# Mutations at the interface between a nanobody and an Arthrobacter acylphosphatase

The target is an acylphosphatase, or possibly one domain of it, from an unclassified Arthrobacter: MAGHDGSASDSVRLDARVFGVVQGVGFRFWTMGKAEELGLTGEVKNLDDGSVAVVAEGPEPQVRDLLDWLNSGRTPGRVERVDNELSAAEGRFRGFNAR

The starting binder is a nanobody (VHH): QVQLVESGGGLVQAGDSLRLSCAASGRTFSIISTAWFRQAPGKEREFVAAIFYSELRTYYADSVRGRFTISKDNAKNTVNLRMNSLKSEDTAIYYCAAHARSPGGTSSSGENNDYWGQGTQVTVSS

Predicted complex (target, then binder):
Amino acid sequence: MAGHDGSASDSVRLDARVFGVVQGVGFRFWTMGKAEELGLTGEVKNLDDGSVAVVAEGPEPQVRDLLDWLNSGRTPGRVERVDNELSAAEGRFRGFNAR
Amino acid sequence: QVQLVESGGGLVQAGDSLRLSCAASGRTFSIISTAWFRQAPGKEREFVAAIFYSELRTYYADSVRGRFTISKDNAKNTVNLRMNSLKSEDTAIYYCAAHARSPGGTSSSGENNDYWGQGTQVTVSS
Repeated sequence: MAGHDGSASDSVRLDARVFGVVQGVGFRFWTMGKAEELGLTGEVKNLDDGSVAVVAEGPEPQVRDLLDWLNSGRTPGRVERVDNELSAAEGRFRGFNAR
Repeated sequence: QVQLVESGGGLVQAGDSLRLSCAASGRTFSIISTAWFRQAPGKEREFVAAIFYSELRTYYADSVRGRFTISKDNAKNTVNLRMNSLKSEDTAIYYCAAHARSPGGTSSSGENNDYWGQGTQVTVSS
């Protein structure tokens, strides 16, 4: 399927910061796989302090499903905390990528 | 729903090359990505490389970048890991894993759809 094509005003944006044993363990790549399964756009990036930033945009149910998955214990590595904020989508992503 | 079988492991000398294959069967059209992980005795499992089937994007752990190549062979329905310039630190059981879509396409609730092979041993002697 193509990426999400809903209007930007109906889509939400998740900004999440994921703490734990989350770098070097495949976490970014499984997150991309999950986001693609859910039809979300955005990116996942390792940060210098050992945490991972996740930005995801799309319909609110699927964005919330991704957030639930990040907290689910089903990710590679071990997630200890997810700080997050939801806001209106900006519509600037094409696909979901790792940085 | 997806079954993965690794092959190609064995005993080699440092500096040698080796090619691992991950054969997929079942609902292979639903696979989003395939990755290799490895686990050495007494250590945590670590990521090695991944290929995403859309646009054939590839990603590598820093420890293997430039030495290992992941690729997809559509004719054989396999994902391969060519390992060059092997070092003793590469000794491990290598697992392939796949992430797949739920039956019926895009999932709204996000079921866990990870599949893992049984692993193949790679031993690099100095």

The site centers on a helical stretch of the target, Arg28 to Leu38, and its neighboring loops. Initially, the binder's framework residues Phe37 and Phe47 rest against target Trp30 and Phe29, respectively. CDR1 and CDR2 reach target Glu36, while CDR3 meets target Lys34, Glu37 and Arg74.

All structures and binding effects are model predictions, and experiments might show something different. Residues are numbered sequentially along each chain, without an antibody numbering scheme. Every mutation is in the binder, and each variant is built on and compared with the parent sequence, the best design up to that point.

## CDR3 and CDR2 along the target helix

With E111S, the predicted association of the binder with the target seems to hold. Binder Glu111 only grazes target Lys34, Glu37 and Arg74, and serine grazes Arg74 alone. The acidic side chain apparently contributes little from this peripheral position. The parent sequence is unchanged.

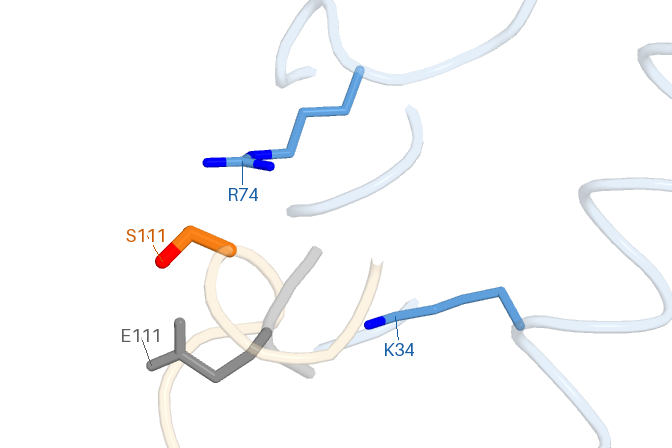
E111S near target Lys34 and Arg74, with the old side chain in gray, the new one in orange and target residues in blue. Dashes in these pictures mark polar contacts in a single prediction; the discussion ignores those that don't recur across predictions.

According to the prediction, the variant combining A98R, H99D and S109K binds far worse than the parent sequence, and it is not kept. In the parent, binder His99 lies against target Gly33 and Lys34, Ser109 makes a backbone hydrogen bond to target Asp65, and Ala98 skims target Trp30. The variant cannot be placed reliably on the target, so neither its contacts nor the responsible mutation can be identified.

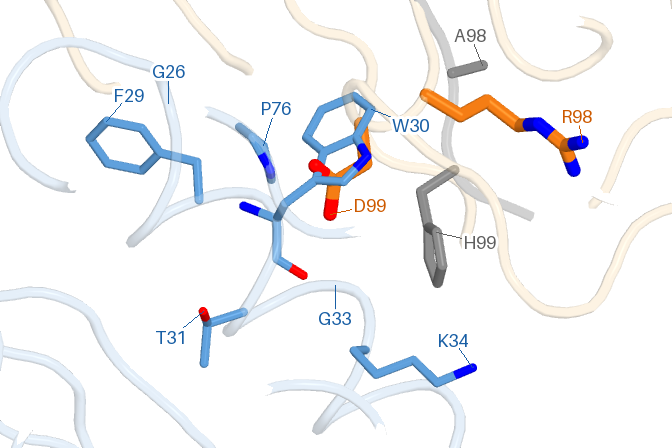
H99D and A98R, laid onto the earlier design's pose, near target Phe29, Trp30, Gly33 and Lys34.

What F52V does to predicted binding is reduce it sharply. Binder Phe52 covers target Met32 and Gly33, whereas the valine variant has no dependable binding orientation. Glycine leaves the helix surface exposed, and a short, branched side chain probably cannot cover it as a ring does. Phe52 stays.

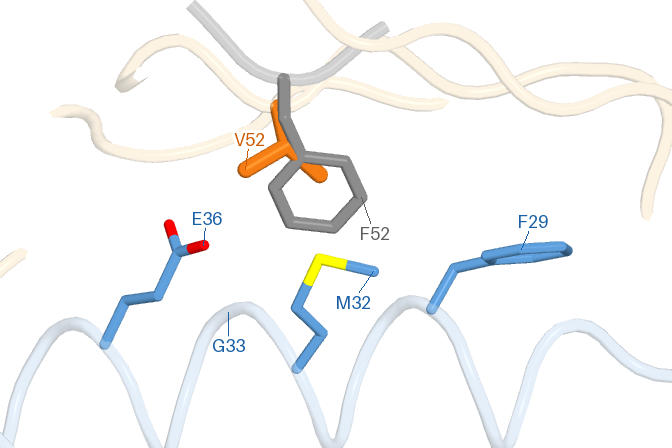
F52V beside target Phe29, Met32, Gly33 and Glu36.

For the binder carrying H99Y, S107G and D114R, the computed association is favored over that of the parent sequence. Binder Tyr99 keeps the histidine's contacts with target Gly33 and Lys34, extends to Trp30 and Glu37, and hydrogen-bonds to Glu37. Binder Arg114 packs against target Trp30, which the aspartate scarcely reached, and bonds to the backbone of target Arg74. Position 107 trades marginal contact with target Glu37 and Leu38 for marginal contact with Lys34.

The binder also shifts. Its Ser33, Ala35 and Phe37 gain contact with target Phe29, while Ala35 leaves target Trp30, Phe47 leaves Gly26 and Phe52 leaves Gly33. The longer side chains at 99 and 114 plausibly help by combining packing with hydrogen bonding, although their effects are not separated here. All three mutations are carried forward.

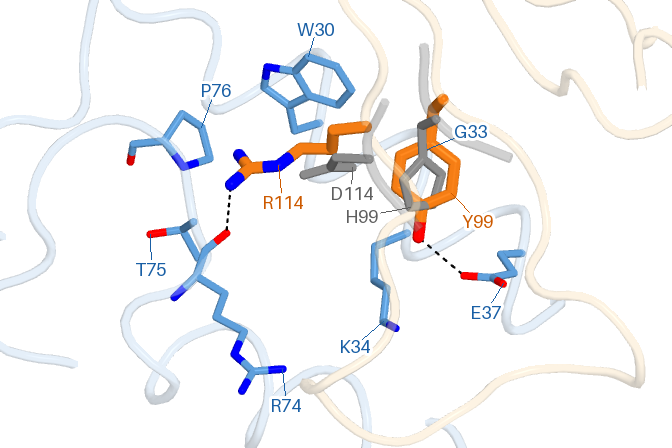
H99Y and D114R with target Trp30, Gly33, Lys34, Glu37 and Arg74.

## Around target Phe29 and Trp30

If the binder takes on S33A, its engagement with the target is predicted to be enhanced. Serine and alanine both sit against target Phe29, and binder Ser54 gains a hydrogen bond to target Glu36. Removing a hydroxyl from beside an aromatic ring may spare the cost of burying a polar group. This variant becomes the parent sequence.

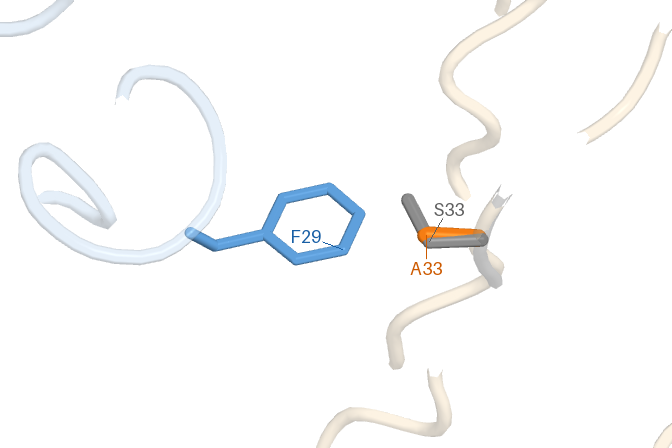
S33A against target Phe29.

The next mutation, A98D, hurts predicted binding severely and is discarded. Both the alanine and the aspartate make only glancing contact with target Trp30, so the contacts do not explain the loss. A charge at the base of CDR3 may disturb the binder's own packing, which would also fit the earlier variant containing A98R.

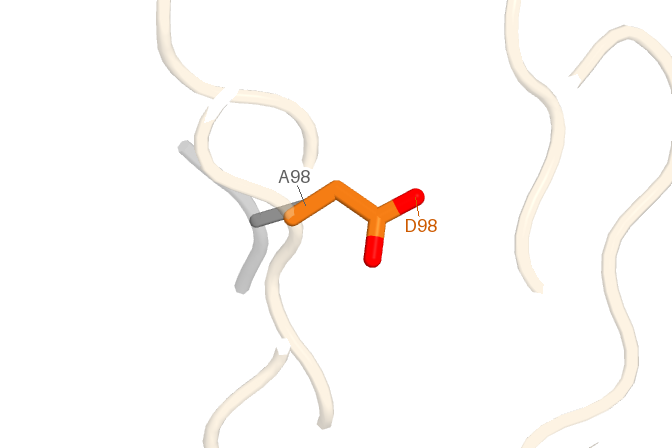
A98D, with no target residue close enough to be drawn.

## CDR2 and the target's terminal strand

With R57Q, Y59M and R101K together, the modelled association seems to improve. Binder Arg57 forms a salt bridge with target Glu36 and hydrogen bonds to target Asn97 and the Phe96 backbone. Glutamine gives up the salt bridge but keeps those bonds, packs against Asn97 and adds a bond to the backbone of target Ala98. Its amide, both donor and acceptor, seems well suited to an exposed strand.

Binder Met59 loses the tyrosine's bond to target Asn97, retains target Met32 and Ala98, and adds Arg28 and Phe29, perhaps because a flexible chain fits this uneven surface. Binder Lys101 rests on target Glu37, which the arginine only brushed, and binder Phe47 regains target Gly26. The gain belongs to the three mutations as a set, and all enter the parent sequence.

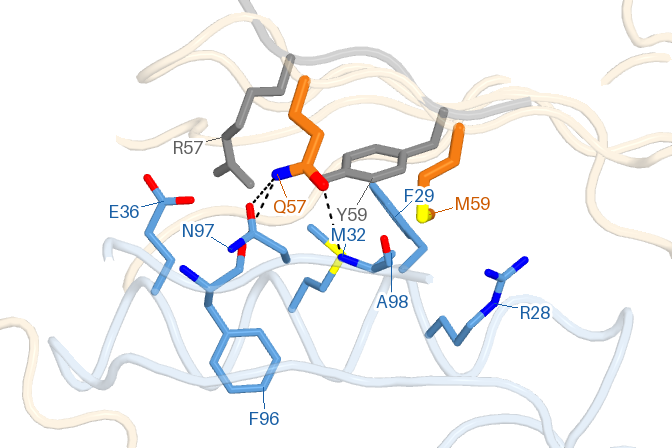
Y59M and R57Q with target Arg28, Phe29, Met32, Glu36, Phe96, Asn97 and Ala98.

## The CDR3 tip and the helix face

According to the prediction, the G107S reversion binds about as well as the parent sequence, which is retained. The backbone hydrogen bond from binder Gly107 to target Lys34 disappears, and serine finds no lasting contact, but binder Thr106 settles against target Leu38. This suggests that S107G contributed little to the earlier gain.

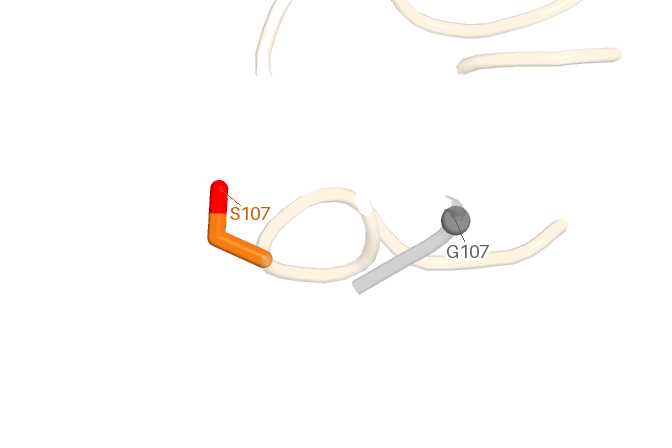
G107S, with the old binder laid onto the new pose and no target residue near enough to be drawn.

The computed effect of F52W, S54G and G110N is to reduce binding, and the variant is set aside. Binder Trp52 contacts target Phe29 and Met32 just as phenylalanine does, so the larger ring finds no new partner. Gly54 loses the serine's hydrogen bond to target Glu36, and position 110 remains at the fringe of target Arg74. Ring bulk or a more flexible CDR2 could be responsible, but neither is isolated.

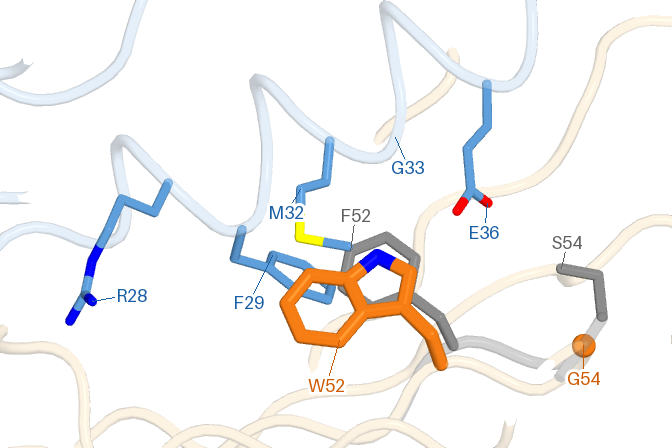
F52W and S54G near target Phe29, Met32, Gly33 and Glu36.

For the binder carrying A33W, S108E and G110E, the predicted association is strongly disfavored relative to the parent sequence. Binder Trp33 reaches beyond target Phe29 to Trp30 and hydrogen-bonds to Glu37, but the binder moves. Its Phe47 loses a backbone bond to target Gly24, its Phe37 leaves target Gly26, and its Ile32 and Phe52 change contacts along the helix. Binder Glu108 merely skims target Glu37 and Leu38, and Glu110 has no stable partner. Crowding at 33 and added negative charge near Glu37 are both plausible causes. None of the mutations is kept.

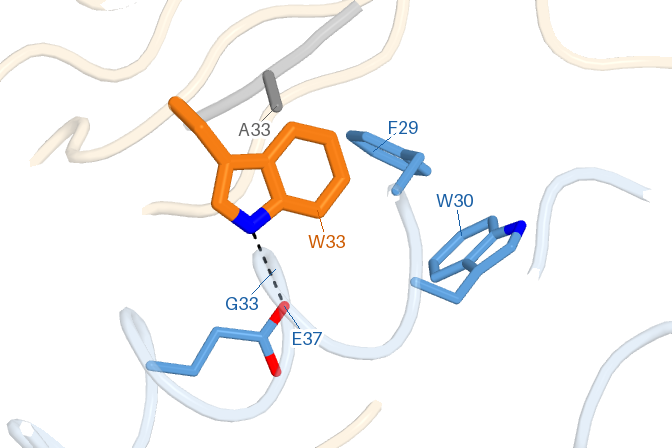
A33W among target Phe29, Trp30, Gly33 and Glu37.

## CDR3 around target Glu37

If the binder takes on Y99W, S108P and S109P, its engagement is expected to be greatly impaired. Binder Trp99 still contacts target Trp30, Gly33 and Lys34 and bonds to Glu37, adding a bond to the Gly33 backbone. Pro108 stays peripheral, while Pro109 gains packing on target Lys34 and a backbone bond to target Arg74. However, binder Lys101 and Ser102 lose their hold on target Glu37. The larger ring or the rigid prolines may reshape the loop, and the parent sequence stands.

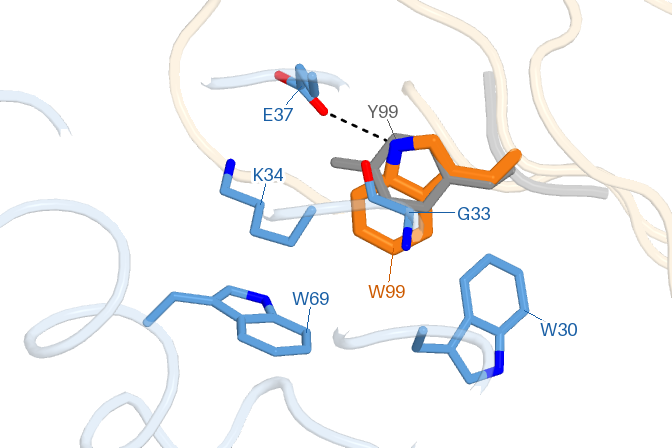
Y99W with target Trp30, Gly33, Lys34, Glu37 and Trp69.

Y99Q alone hurts predicted binding. Glutamine packs against target Phe29 and Trp30 and bonds to the Phe29 backbone, abandoning the tyrosine's contacts with Gly33, Lys34 and Glu37. Binder Lys101 and Ser102 again release target Glu37, and a new salt bridge from binder Glu111 to target Arg74 does not compensate. Tyrosine, which is retained, appears to have the shape that keeps this part of CDR3 seated.

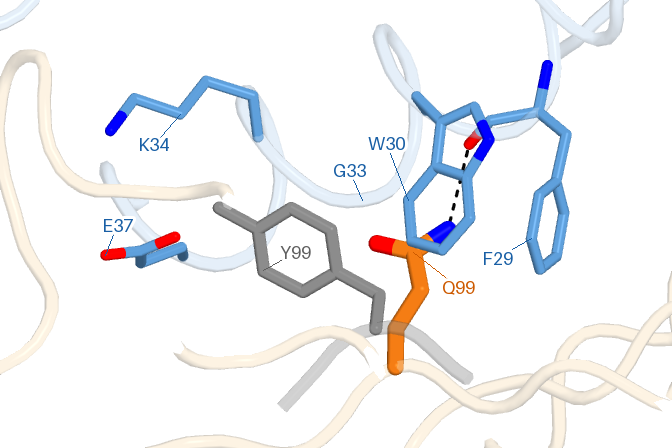
Y99Q with target Phe29, Trp30, Gly33, Lys34 and Glu37.

## The rim and center of the interface

With S108T, the modelled association seems to hold. A faint contact with target Lys34 becomes a faint one with target Asp65, so the extra methyl group appears to matter little. Ser108 remains.

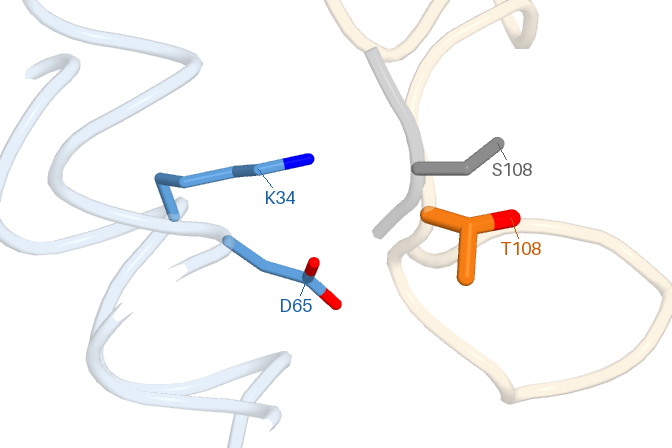
S108T near target Lys34 and Asp65.

According to the prediction, the variant with A33K, F52V and G107N binds far worse than the parent sequence, and it is dropped. Binder Lys33 extends from target Phe29 to Met32 and Gly33 and forms a salt bridge with Glu36. Val52 keeps target Met32 but loses Phe29, and Asn107 loses the backbone bond to target Lys34. Binder Tyr99 and Glu111 gain polar contacts, but Ile32 leaves target Gly33, and Ser54 and Gln57 lose bonds to target Glu36 and Phe96. Since F52V was damaging alone, the lysine's own effect is uncertain.

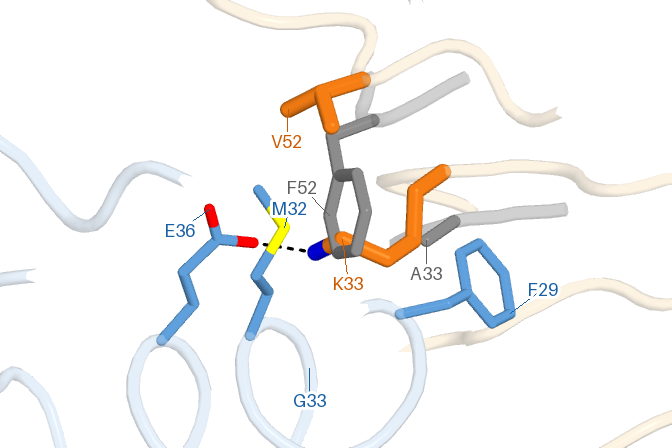
A33K and F52V against target Phe29, Met32, Gly33 and Glu36.

What G110W, E111W and R114M do to computed binding is reduce it greatly. Binder Trp110 only brushes target Lys34 and Glu37, while Trp111 gains packing on target Arg74. Met114 contacts target Phe29 and Trp30, but its side chain cannot replace the arginine's bond to the Arg74 backbone. Binder Phe52 gains target Gly33, yet Ala97, Tyr99 and Lys101 lose contact with target Trp30, Lys34 and Glu37, respectively. Added bulk and the missing bond may both unseat CDR3. The parent sequence is kept.

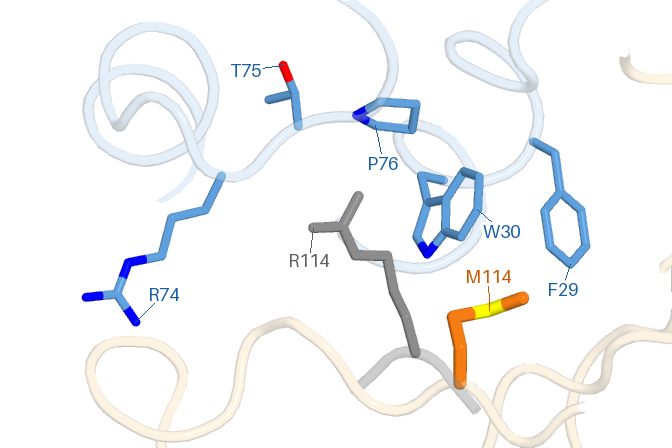
R114M with target Phe29, Trp30, Arg74, Thr75 and Pro76.

For the binder carrying G107A, the predicted association is on par with that of the parent sequence. Alanine preserves the backbone bond to target Lys34 and adds packing on target Glu37 and Leu38. There is evidently room for a methyl group but no clear benefit, so Gly107 stays.

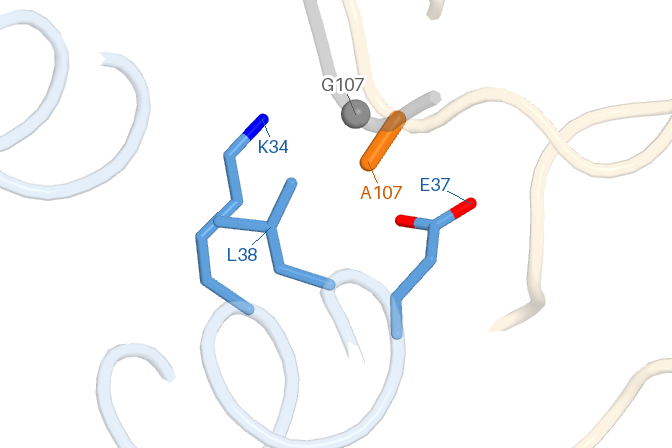
G107A beside target Lys34, Glu37 and Leu38.

If the binder takes on G107T, S109T and G110Y, its modelled engagement will likely be preserved. Binder Thr107 packs against target Glu37 and Leu38, and the backbone bond to target Lys34 passes to binder Ser108. Thr109, replacing an unengaged serine, meets target Asp68 and Trp69 and bonds through its backbone to Arg74, on which binder Tyr110 now rests. These added rim contacts bring no net gain, and the mutations are not adopted.

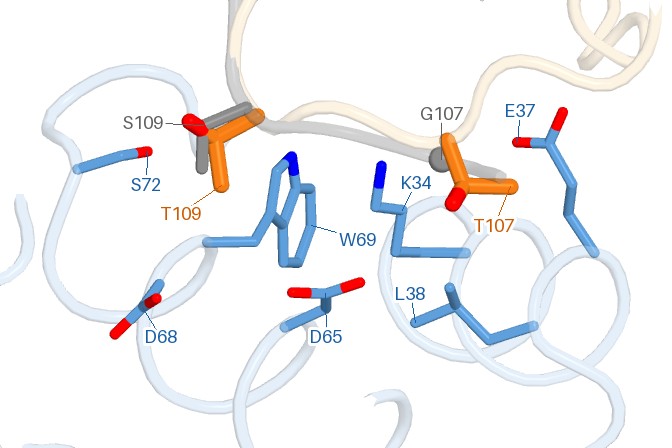
G107T and S109T near target Lys34, Glu37, Leu38, Asp68 and Trp69.

## CDR2 and CDR3 across the site

S54T leaves predicted binding essentially unchanged, and Ser54 is retained. Threonine only grazes target Glu36, without the serine's hydrogen bond. That bond therefore seems dispensable, and its loss is unlikely to explain the earlier S54G-containing variant by itself.

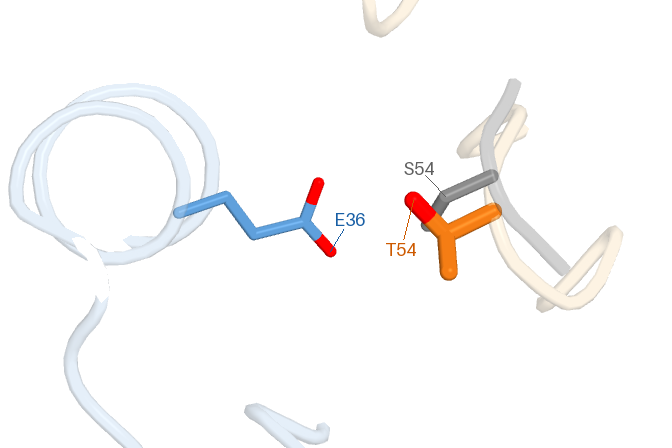
S54T beside target Glu36.

With Q57I, A97E and T106Y, the computed association seems to deteriorate sharply. Binder Ile57 packs against target Met32 but loses the glutamine's hydrogen bonds to target Phe96, Asn97 and Ala98. Binder Glu97 keeps the alanine's contact with target Trp30 and adds a hydrogen bond, possibly at the cost of burying a charge. Tyr106 packs against target Leu38 and Asp65, where threonine only skirted Glu37 and Leu38. Binder Ile32 also loses target Glu36, and Tyr99 and Ser102 loosen their hold on target Glu37. The causes cannot be separated, and the variant is rejected.

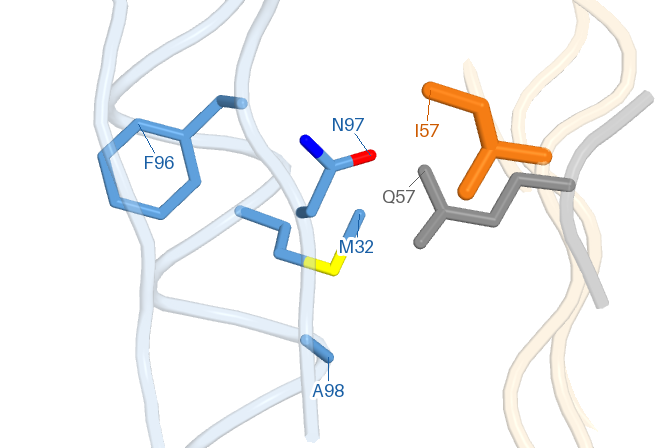
Q57I with target Met32, Phe96, Asn97 and Ala98.

## The resulting design

The best design carries S33A, R57Q, Y59M, H99Y, R101K, S107G and D114R. It is predicted to bind far better than the starting nanobody, with a confidently modelled interface.

Its sequence is: QVQLVESGGGLVQAGDSLRLSCAASGRTFSIIATAWFRQAPGKEREFVAAIFYSELQTMYADSVRGRFTISKDNAKNTVNLRMNSLKSEDTAIYYCAAYAKSPGGTGSSGENNRYWGQGTQVTVSS

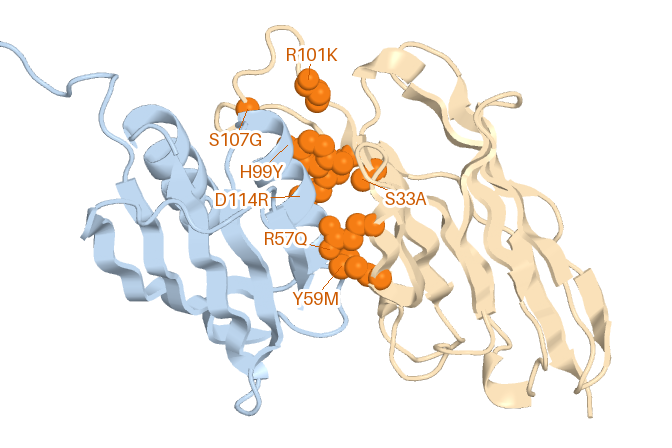
The final complex, with the target in pale blue, the binder in pale orange and side chains that differ from the start as orange spheres.

## What the target wants from a binder

The predictions favor a close, largely nonpolar fit around target Phe29 and Met32. The binder supplies it with small residues at 33, 35 and 50, phenylalanines at 37, 47 and 52, and methionine at 59. Single mutations support alanine over serine at 33 and phenylalanine over valine at 52. Target Trp30 is covered by binder Ala97, Tyr99, Arg114 and Trp116.

Around this core, the favored side chains both pack and hydrogen-bond. Binder Tyr99 spans the helix to target Glu37, which binder Lys101, Ser102 and Asn113 also engage. Binder Gln57 bonds to the target strand from Phe96 to Ala98, and Arg114 reaches the backbone of target Arg74, although both were tested only in combinations. Binder positions 54, 107, 108 and 111 tolerate small substitutions without predicted gain.

The predictions disfavor valine at binder position 52, aspartate at 98 and glutamine at 99. On the weaker evidence of combined mutations, they also argue against large residues at 33, charge at 97, a nonpolar residue at 57, and prolines or paired tryptophans in the CDR3 tip. Above all, they disfavor new salt bridges or rim contacts that come at the expense of the fit around target Phe29 or the hold of CDR3 on target Glu37.